The target was a bacterial GxxExxY protein.

Target sequence: MVLLEQICSRFHLVARQLRSRHDGRPTIDVTDEYDVQDLMHALLWLHFVDVRPEEYTPSYAGKASRMDFLLKRESIVVELKMTRPGLAAKELSSQLIEDIERYKAHPDCQALLCFVYDPAGLIPNPRGIEADLNRDREPFPVRVLIRP

Starting nanobody, numbered sequentially rather than by an antibody scheme: QVQLQESGGGLVQAGGSLRLSCAASGRTDSIILMGWYRQAPGKEREFVATILWGGETSYADSVKGRFTISRDNAKNTVYLQMNSLKPEDTAVYYCAAVELERIVGRASLSPSRYWGQGTQVTVSS

In silico complex, binder last:
């Protein structure tokens, strides 16, 4: 969990460095949630041996769903979100709560990390949302990280 | 394609030092991360250290303060300076690189991971 949190906390720095590269090298810009997924995949691959993207979950409320990443050796699910104009903080909190309940019931998941990438600063009280949703001392640990 | 070649492994007494090198060749301009893993006999491959294109580093707890990762951008080479070596550091050390590139016709990025063939490090007591 600690290494994963460090990766998430450095994500914005990495995205900024990739936007402007030396010697006319191709630049990469993180503009949507799929770009967040792809960059996070690259970062996870050098830090964890068994990273499983797009792992299917058992049915929840009669519907199967797909997690963004499973760290198989660690039994940690990683969920990624990127903020956009029109996504209210209340909607984000509701989505995060739903994810927590879904993965809490998952037999292969022993912990959840939710990473929210907010480069435009659209979330007015990110530390408050993290404090409300973090579950560090419970049987199913949950860590919500909103960065920057 | 990216090819990775490790060197600098060998036999060393406990408390000694070694410096590993990993030279990247081929299409290297999309590489964003390089790092080191290790695999001891009968164990799974484990993370040791990484360095980002911008120079930021990360270390496994078991090697913090003893190992230092560095990069020579002009030579596309990453180094692992290993000090205060212990018998528990005995393993095959693998270089790894991750690239991101834009696939023609898509807006999304495409990550790929490459491994070297490994170099043996043996620390005697």
């Amino acid at each position: 969990m600690v290494l994963l949190e460090q990766i998430c906390s450095r994500f914005h720095l990495v995205a900024r460095q990739l936007r402007s590269r030396h010697d006319g090298r191709p630049t990469i810009d993180v503009t949507d949630e799929y770009d967040v997924q792809d960059l996070m995949h690259a970062l996870l691959w050098l830090h964890f041996v068994d990273v499983r993207p797009e792992e299917y979950t058992p049915s929840y409320a009669g519907k199967a769903s797909r997690m963004d990443f499973l760290l198989k050796r660690e039994s940690i699910v990683v969920e990624l979100k990127m903020t956009r104009p029109g996504l209210a903080a209340k909607e984000l909190s509701s989505q995060l709560i739903e994810d927590i309940e879904r993965y809490k019931a998952h037999p292969d998941c022993q912990a959840l990390l939710c990473f929210v990438y907010d480069p435009a600063g659209l979330i007015p009280n990110p530390r408050g949302i993290e404090a409300d949703l973090n579950r560090d001392r419970e049987p199913f640990p949950v860590r919500v990280l909103i960065r920057p | 394609q990216v090819q990775l070649q490790e060197s600098g492994g060998g036999l060393v007494q406990a408390g000694g030092s070694l410096r590993l090198s990993c030279a990247a060749s081929g299409r290297t301009d999309s590489i964003i991360l390089m790092g080191w893993y290790r695999q001891a006999p009968g164990k799974e491959r484990e993370f040791v250290a990484t360095i980002l294109w911008g120079g930021e580093t990360s270390y496994a707890d078991s090697v913090k303060g003893r190992f230092t990762i560095s990069r020579d951008n002009a030579k596309n080479t990453v180094y692992l300076q290993m000090n205060s070596l212990k018998p528990e550091d005995t393993a095959v050390y693998y270089c790894a690189a991750v690239e991101l590139e834009r696939i023609v016709g898509r807006a999304s990025l495409s990550p790929s991971r490459y491994w070297g063939q490994g170099t043996q490090v043996t620390v005697s007591s």

All structures and binding outcomes here were computed, and none was checked by experiment.

## Round 1: Leu100Tyr

Leu100, in the nanobody's CDR3, rested against the target's Ile28 and Leu39. Changing it to tyrosine was predicted to weaken binding severely, so the starting design remained the baseline. The variant could not be placed reliably on the target. Probably this aliphatic patch suited a leucine but could not accommodate a longer, rigid ring with a polar tip.

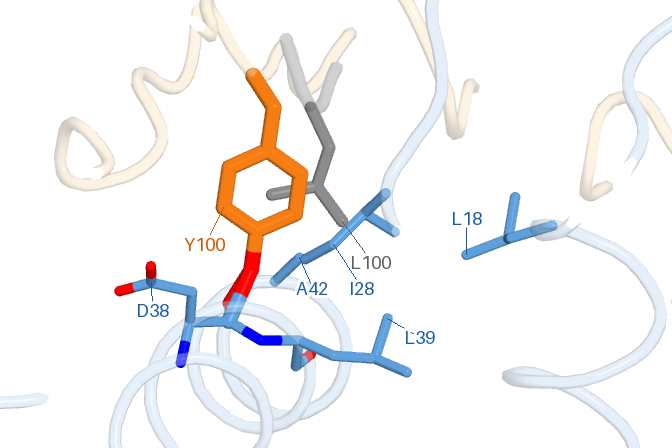
Leu100Tyr, with the old side chain in gray, the new one in orange, and target residues Leu18, Ile28, Asp38, Leu39 and Ala42 in blue. Only one of the repeated predictions is pictured each time, with dashes for its possible hydrogen bonds; the text goes by what most predictions agree on, which may be fewer bonds.

## Round 2: Ala97Asp

At the base of CDR3, Ala97 only grazed the target's Leu46. With aspartate there, the nanobody was a far poorer predicted binder, and no credible complex emerged. Since alanine had little contact to lose, the likelier cost was putting a charge in a sheltered spot near a hydrophobic surface.

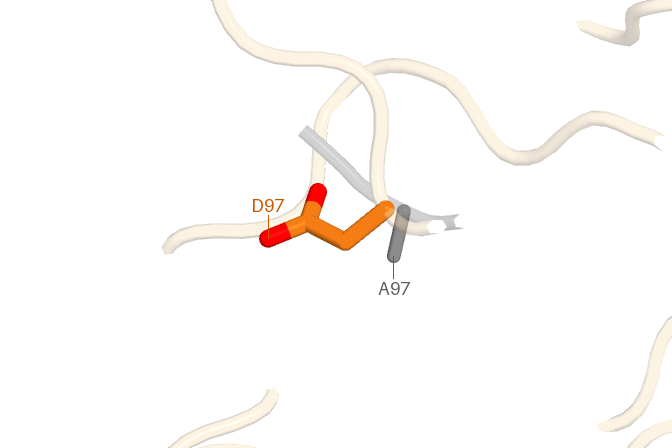
Ala97Asp overlaid on the earlier design's pose, with no target residue near enough to draw.

## Round 3: Val98Gly

This mutation removed the CDR3 side chain that lay against the target's Ala42 and Leu46. Predicted binding weakened sharply, and the binding mode became uncertain. Glycine would have left that nonpolar stretch of target helix uncovered, and may also have loosened the nanobody's loop.

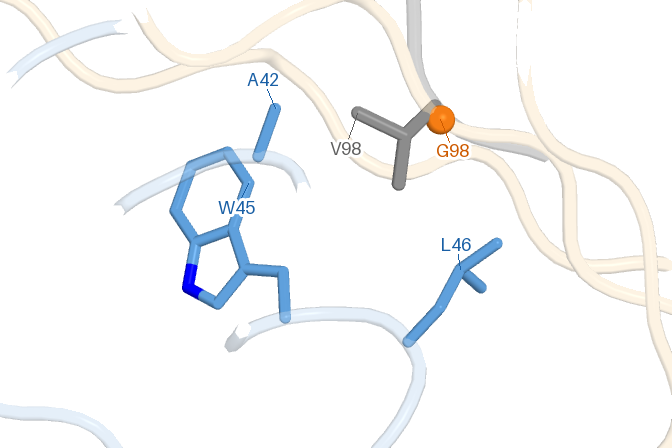
Val98Gly superimposed on the earlier pose, beside target residues Ala42, Trp45 and Leu46.

## Round 4: Leu33Phe + Met34Leu + Arg113Lys

In CDR1, Leu33 contacted the target's Leu43 and Leu46, while Met34 just brushed Leu46. In CDR3, Arg113 leaned on the target's Trp45 and hydrogen-bonded to its backbone. The triple mutant was a poorer predicted binder and was dropped. It gave no trustworthy structure. Phenylalanine may have been too bulky, or lysine a poor stand-in for arginine's flat, hydrogen-bonding guanidinium, but no single mutation could be blamed.

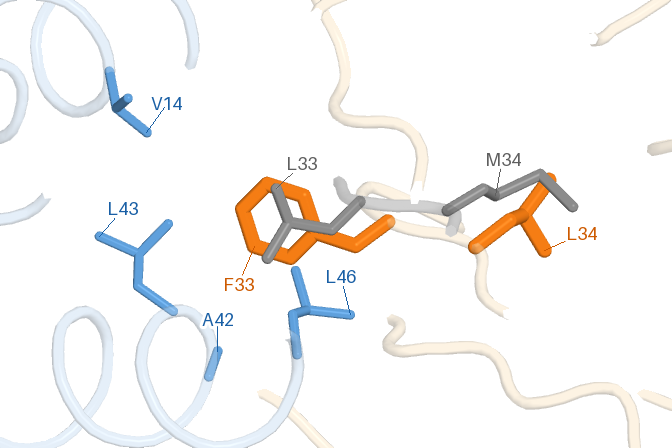
Leu33Phe + Met34Leu with target residues Val14, Ala42, Leu43 and Leu46.

## Round 5: Ser108Asn

Ser108 of CDR3 made only glancing contact with the target's Asp35 and Asp38. Asparagine in its place was predicted to strengthen binding, and this variant became the baseline. The new side chain was just as peripheral, skimming the target's Tyr34 and Asp38, so the contacts did not explain the gain. An effect on loop conformation was one possibility.

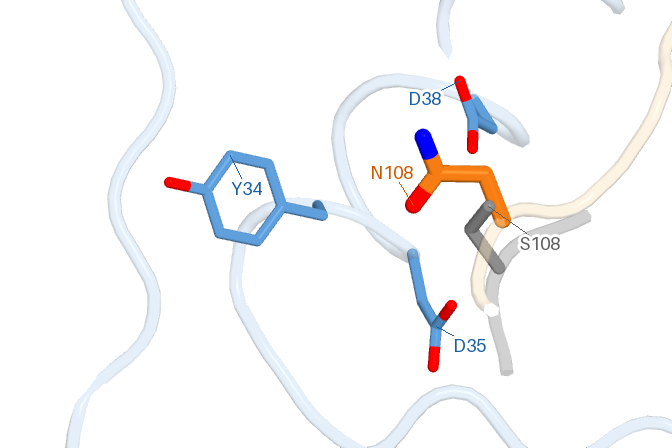
Ser108Asn near the target's Tyr34, Asp35 and Asp38.

## Round 6: Ser58Tyr

In CDR2, Ser58 lay at the edge of contact with the target's Gln6, Arg10 and His47. Tyrosine left predicted binding essentially unchanged, and the baseline kept its serine. The ring did settle against all of those residues as well as the target's Leu3 and Ile7, while the nanobody's Tyr37 lost a hydrogen bond to the backbone of target Trp45. A broader footprint was not enough by itself to improve the prediction.

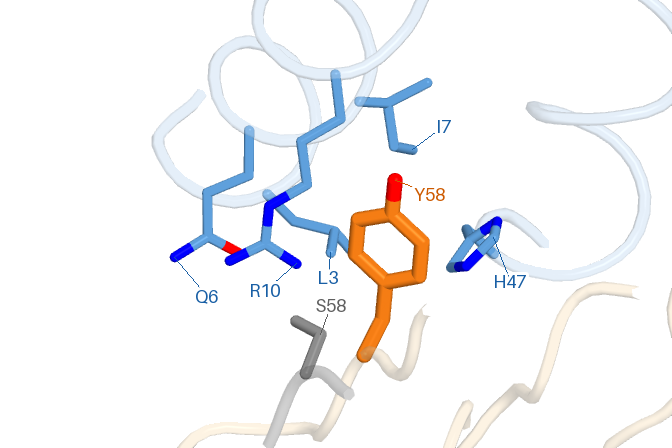
Ser58Tyr among target residues Leu3, Gln6, Ile7, Arg10 and His47.

## Round 7: Leu33Asp

Aspartate replaced the CDR1 leucine that sat against the target's Leu43 and Leu46. The result was a much poorer predicted binder, with no dependable placement on the target. Aspartate resembles leucine in outline, but burying its carboxylate against two leucines would probably have cost it its water without supplying a polar partner.

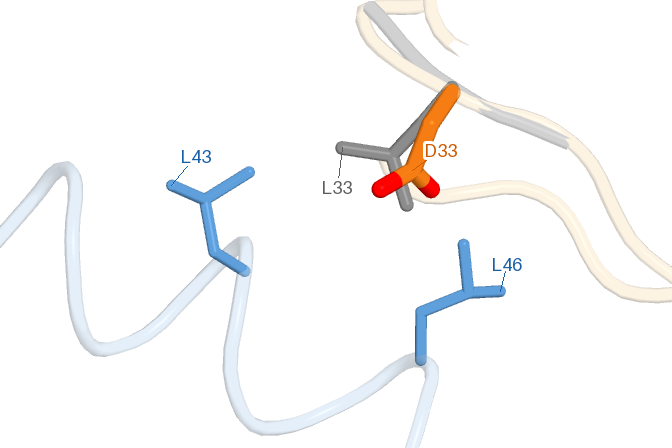
Leu33Asp laid onto the earlier pose, facing the target's Leu43 and Leu46.

## Round 8: Thr50Ser

Thr50 in CDR2 touched the target's Leu46 and His47 and hydrogen-bonded to the histidine. Trimming it to serine was predicted to strengthen binding greatly, and the mutation joined Ser108Asn in the baseline. Serine kept the same contacts, hydrogen bond included, although the nanobody's Tyr37 lost its bond to the backbone of target Trp45. These contacts did not account for so large a gain. Perhaps removing the methyl group relieved crowding while preserving the useful hydroxyl.

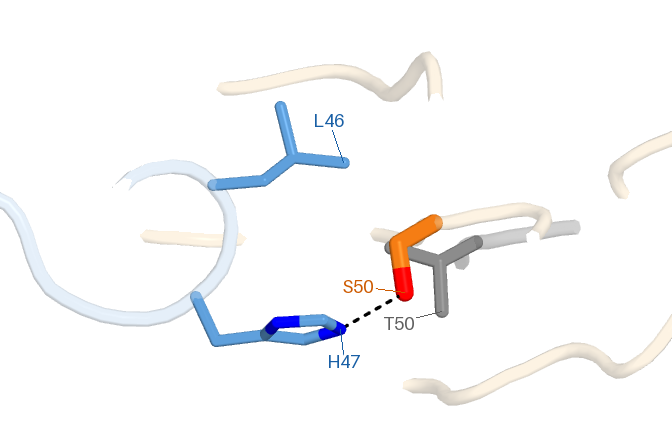
Thr50Ser next to the target's Leu46 and His47.

## Round 9: Gly54Asn

Gly54, in the CDR2 loop, scarcely reached the target's Gln17. Asparagine here made a poorer predicted binder and was not retained. It did contact Gln17 and hydrogen-bond to it, but its neighbours also changed partners. The nanobody's Trp53 picked up target Val14, and its Glu56 gained a salt bridge to target Arg10 while losing contact with target Leu13. The loop may have preferred a backbone shape that glycine adopts more easily.

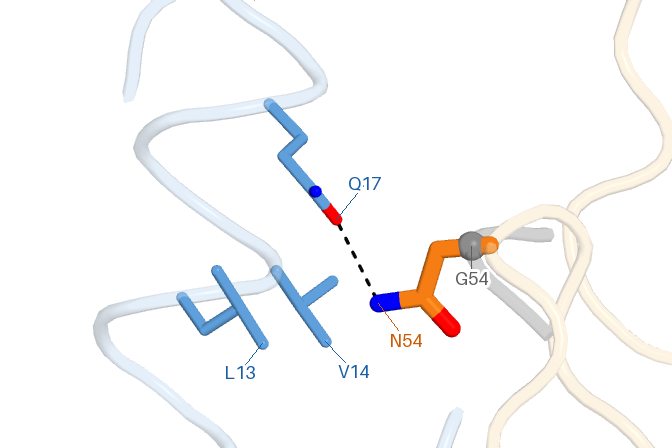
Gly54Asn with target residues Leu13, Val14 and Gln17.

## Round 10: Ser112Trp

Ser112 of CDR3, in faint contact with the target's Trp45, was exchanged for tryptophan. This was predicted to weaken binding drastically, and the complex was no longer well defined. The position lay between the nanobody's Pro111 and Arg113, both of which rested on Trp45, so a large indole could plausibly have displaced them.

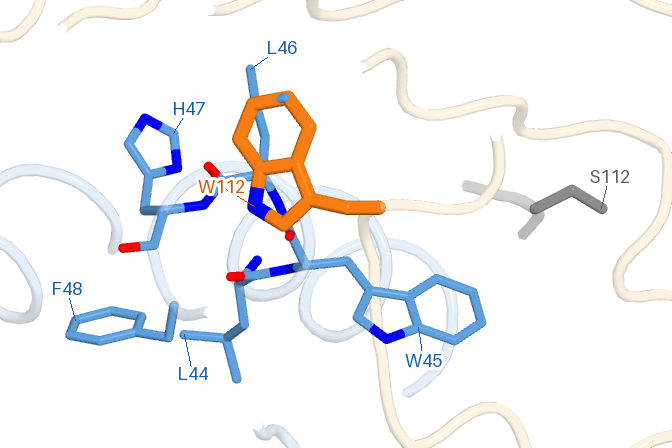
Ser112Trp overlaid on the earlier pose, alongside the target segment from Leu44 to Phe48.

## Round 11: Gly35Phe

At the end of CDR1, Gly35 came just within reach of the target's Leu46. The phenylalanine variant was a far poorer predicted binder and yielded no convincing bound arrangement. Several nanobody side chains already surrounded Leu46, and glycine probably left room for it that a phenyl ring would have filled.

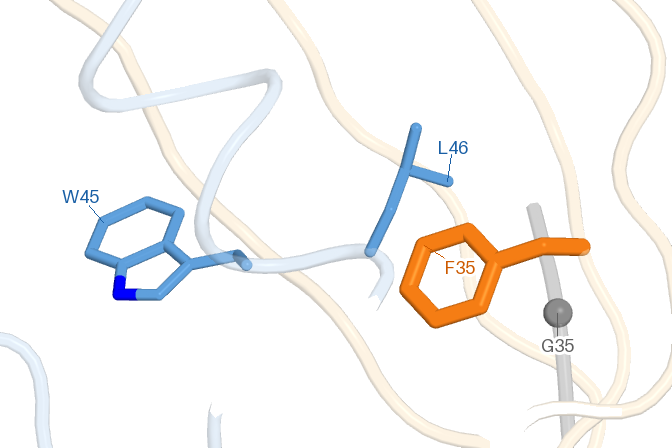
Gly35Phe beside the target's Trp45 and Leu46.

## Round 12: Glu56Gly

In the baseline, Glu56 of CDR2 lay along the target's Arg10 and Leu13 and hydrogen-bonded to its Gln17. Cutting it back to glycine weakened predicted binding, so glutamate stayed. Only a marginal contact with Arg10 survived, which suggested that this helix face benefited from a side chain long enough to cover it.

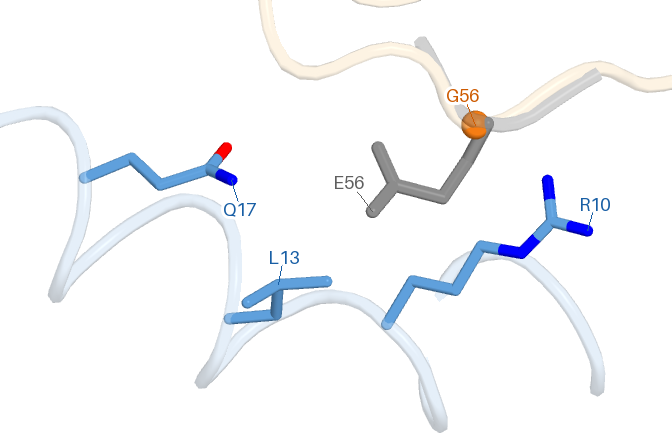
Glu56Gly opposite target residues Arg10, Leu13 and Gln17.

## Round 13: Leu33Asp

This CDR1 mutation came up again, now in the baseline carrying Ser50, where Leu33 leaned on the target's Leu46. Once more it was predicted to weaken binding severely, leaving no reliable model of the complex. Seeing the same result in both backgrounds supported the idea that this hydrophobic site tolerated a charge badly.

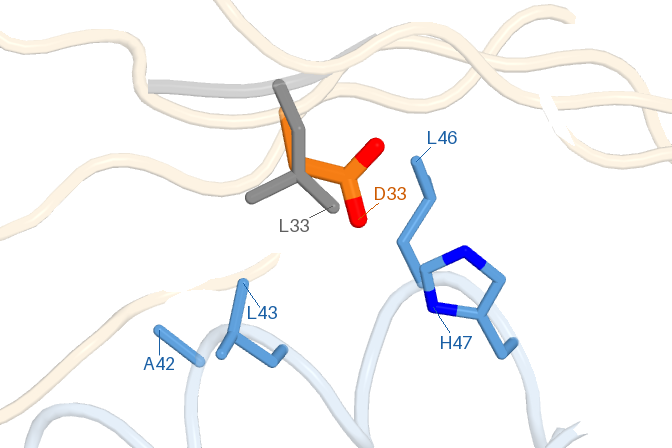
Leu33Asp superimposed on the earlier pose, with target residues Ala42, Leu43, Leu46 and His47.

## Round 14: Arg113Glu

Arg113 in CDR3 lay against the target's Trp45 and by now hydrogen-bonded to the target backbone at Trp45, Phe48 and Val49. Reversing its charge produced a much poorer predicted binder, whose position on the target was unresolved. Arginine can donate hydrogen bonds to backbone carbonyls, whereas glutamate cannot and would likely have been repelled by them.

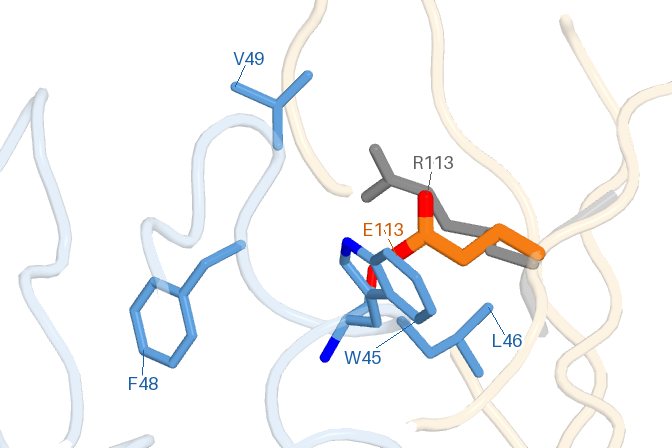
Arg113Glu laid onto the earlier pose, near target residues Trp45, Leu46, Phe48 and Val49.

## Round 15: Gly54His + Asn108Tyr + Pro111Tyr

Gly54 in CDR2 and Asn108 in CDR3 lightly touched the target's Gln17 and Asp38, respectively. Pro111 in CDR3 nestled against the target's His41, Ala42 and Trp45. Together the mutations were predicted to weaken binding greatly, and the new contacts could not be read with confidence. Losing a compact proline that braced the loop was a plausible cause, but all three positions gained bulk and their effects could not be separated.

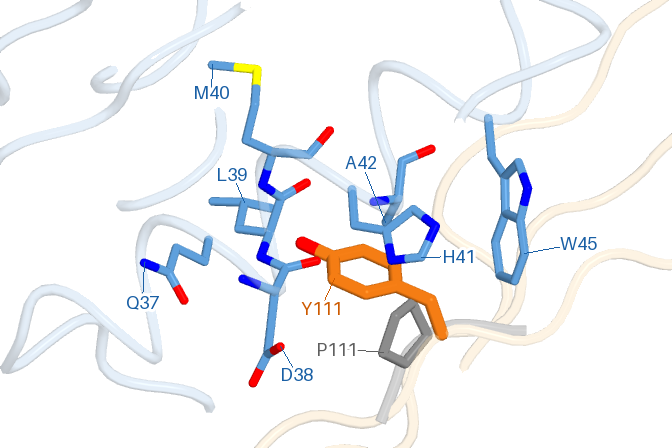
Pro111Tyr with nearby target residues, including Asp38, His41, Ala42 and Trp45.

## Round 16: Glu56Tyr + Ser58Tyr + Leu109Tyr

In CDR2, Glu56 spanned the target's Arg10, Leu13 and Gln17, and Ser58 now hydrogen-bonded to target Gln6 and Arg10. In CDR3, Leu109 contacted the target's Ile28, Asp35 and Asp38, bonding to the last through its own backbone. The three tyrosines made a better predicted binder, which became the baseline.

Tyr56 covered the same target residues as the glutamate had, without the hydrogen bond to Gln17, and Tyr58 spread over target Leu3, Gln6, Ile7, Arg10 and His47. Tyr109 kept leucine's contacts and added a hydrogen bond to the backbone of target Asp29. Elsewhere in the nanobody, the Ile31 backbone bonded to target Arg21, Leu33 reached target His47, and Leu100 reached target Asp38.

Tyrosine's broad ring and polar tip probably suited these mixed polar and nonpolar surfaces. The credit belonged to the set, since only Ser58Tyr had been tried alone, and it had been neutral in an earlier baseline.

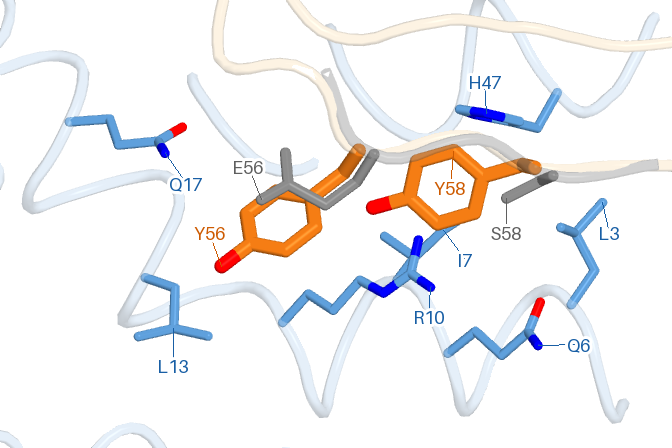
Glu56Tyr + Ser58Tyr with target residues Leu3, Gln6, Ile7, Arg10, Leu13, Gln17 and His47.

## Round 17: Ala97Ile

Ala97 of CDR3 still made minimal contact with the target's Leu46. Isoleucine was predicted to weaken binding and was set aside. It engaged Leu46 no better, while the nanobody's Tyr109 moved its hydrogen bond from the backbone of target Asp29 to that of target Thr27, which it now also lay against. With both aspartate and isoleucine disfavored, position 97 seemed to need a small residue, perhaps to seat CDR3 properly.

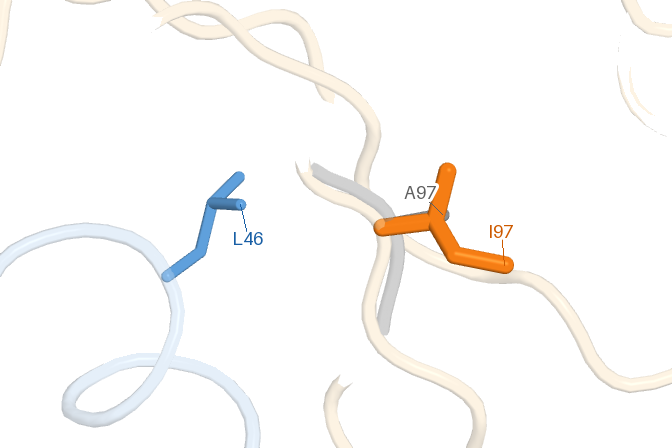
Ala97Ile near the target's Leu46.

## Round 18: Trp53Phe

Trp53 in CDR2 rested on Arg21 and His22 in a target loop. Phenylalanine made no appreciable difference to predicted binding, and the baseline kept tryptophan. The smaller ring gave up those contacts and merely brushed the target's Arg25, suggesting that the indole's packing had contributed little.

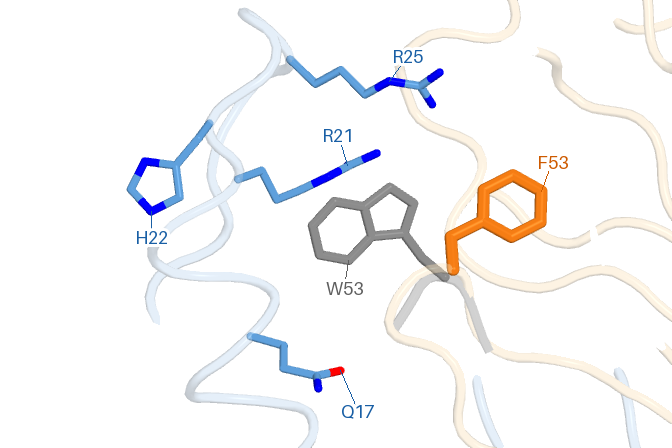
Trp53Phe with target residues Gln17, Arg21, His22 and Arg25.

## The best design and what the predictions favored

The best design came from round 16 and carried Thr50Ser + Glu56Tyr + Ser58Tyr + Ser108Asn + Leu109Tyr. It was a far better predicted binder than the start, with a confidently modelled interface.

Final sequence: QVQLQESGGGLVQAGGSLRLSCAASGRTDSIILMGWYRQAPGKEREFVASILWGGYTYYADSVKGRFTISRDNAKNTVYLQMNSLKPEDTAVYYCAAVELERIVGRANYSPSRYWGQGTQVTVSS

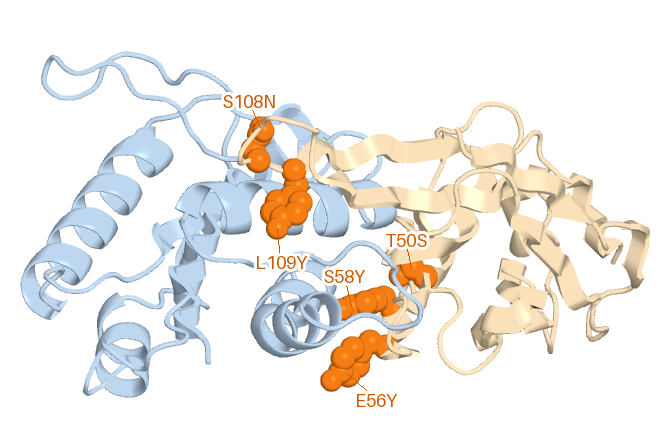
The whole final complex, with the target in pale blue, the nanobody in pale orange, and side chains that differ from the start as orange spheres.

Above all, the predictions favored a close hydrophobic fit around the target helix bearing Leu39, Ala42, Leu43, Trp45 and Leu46, supplied by the nanobody's Leu33, Val98, Leu100 and Pro111. At the end of that helix they favored hydrogen-bonding side chains: Ser50 for the target's His47, and Arg113 for the target backbone. The framework also took part, though it was never varied, with Tyr37 bonding to the target backbone, Phe47 meeting target Leu3 and His47, and Glu44 pairing with target Arg73.

Around this core, the preferred nanobody combined tyrosines at 56 and 58 along the target's Arg10 helix with another at 109 near target Ile28 and Asp38. Asparagine was favored over serine at 108.

The predictions argued against acidic residues at nanobody positions 33, 97 and 113, against removing the side chains at 56 and 98, and against tyrosine at 100. They also favored keeping Gly35, Gly54, Ala97 and Ser112 small. These residues hardly touched the target, yet every larger replacement tried gave a poorer predicted binder.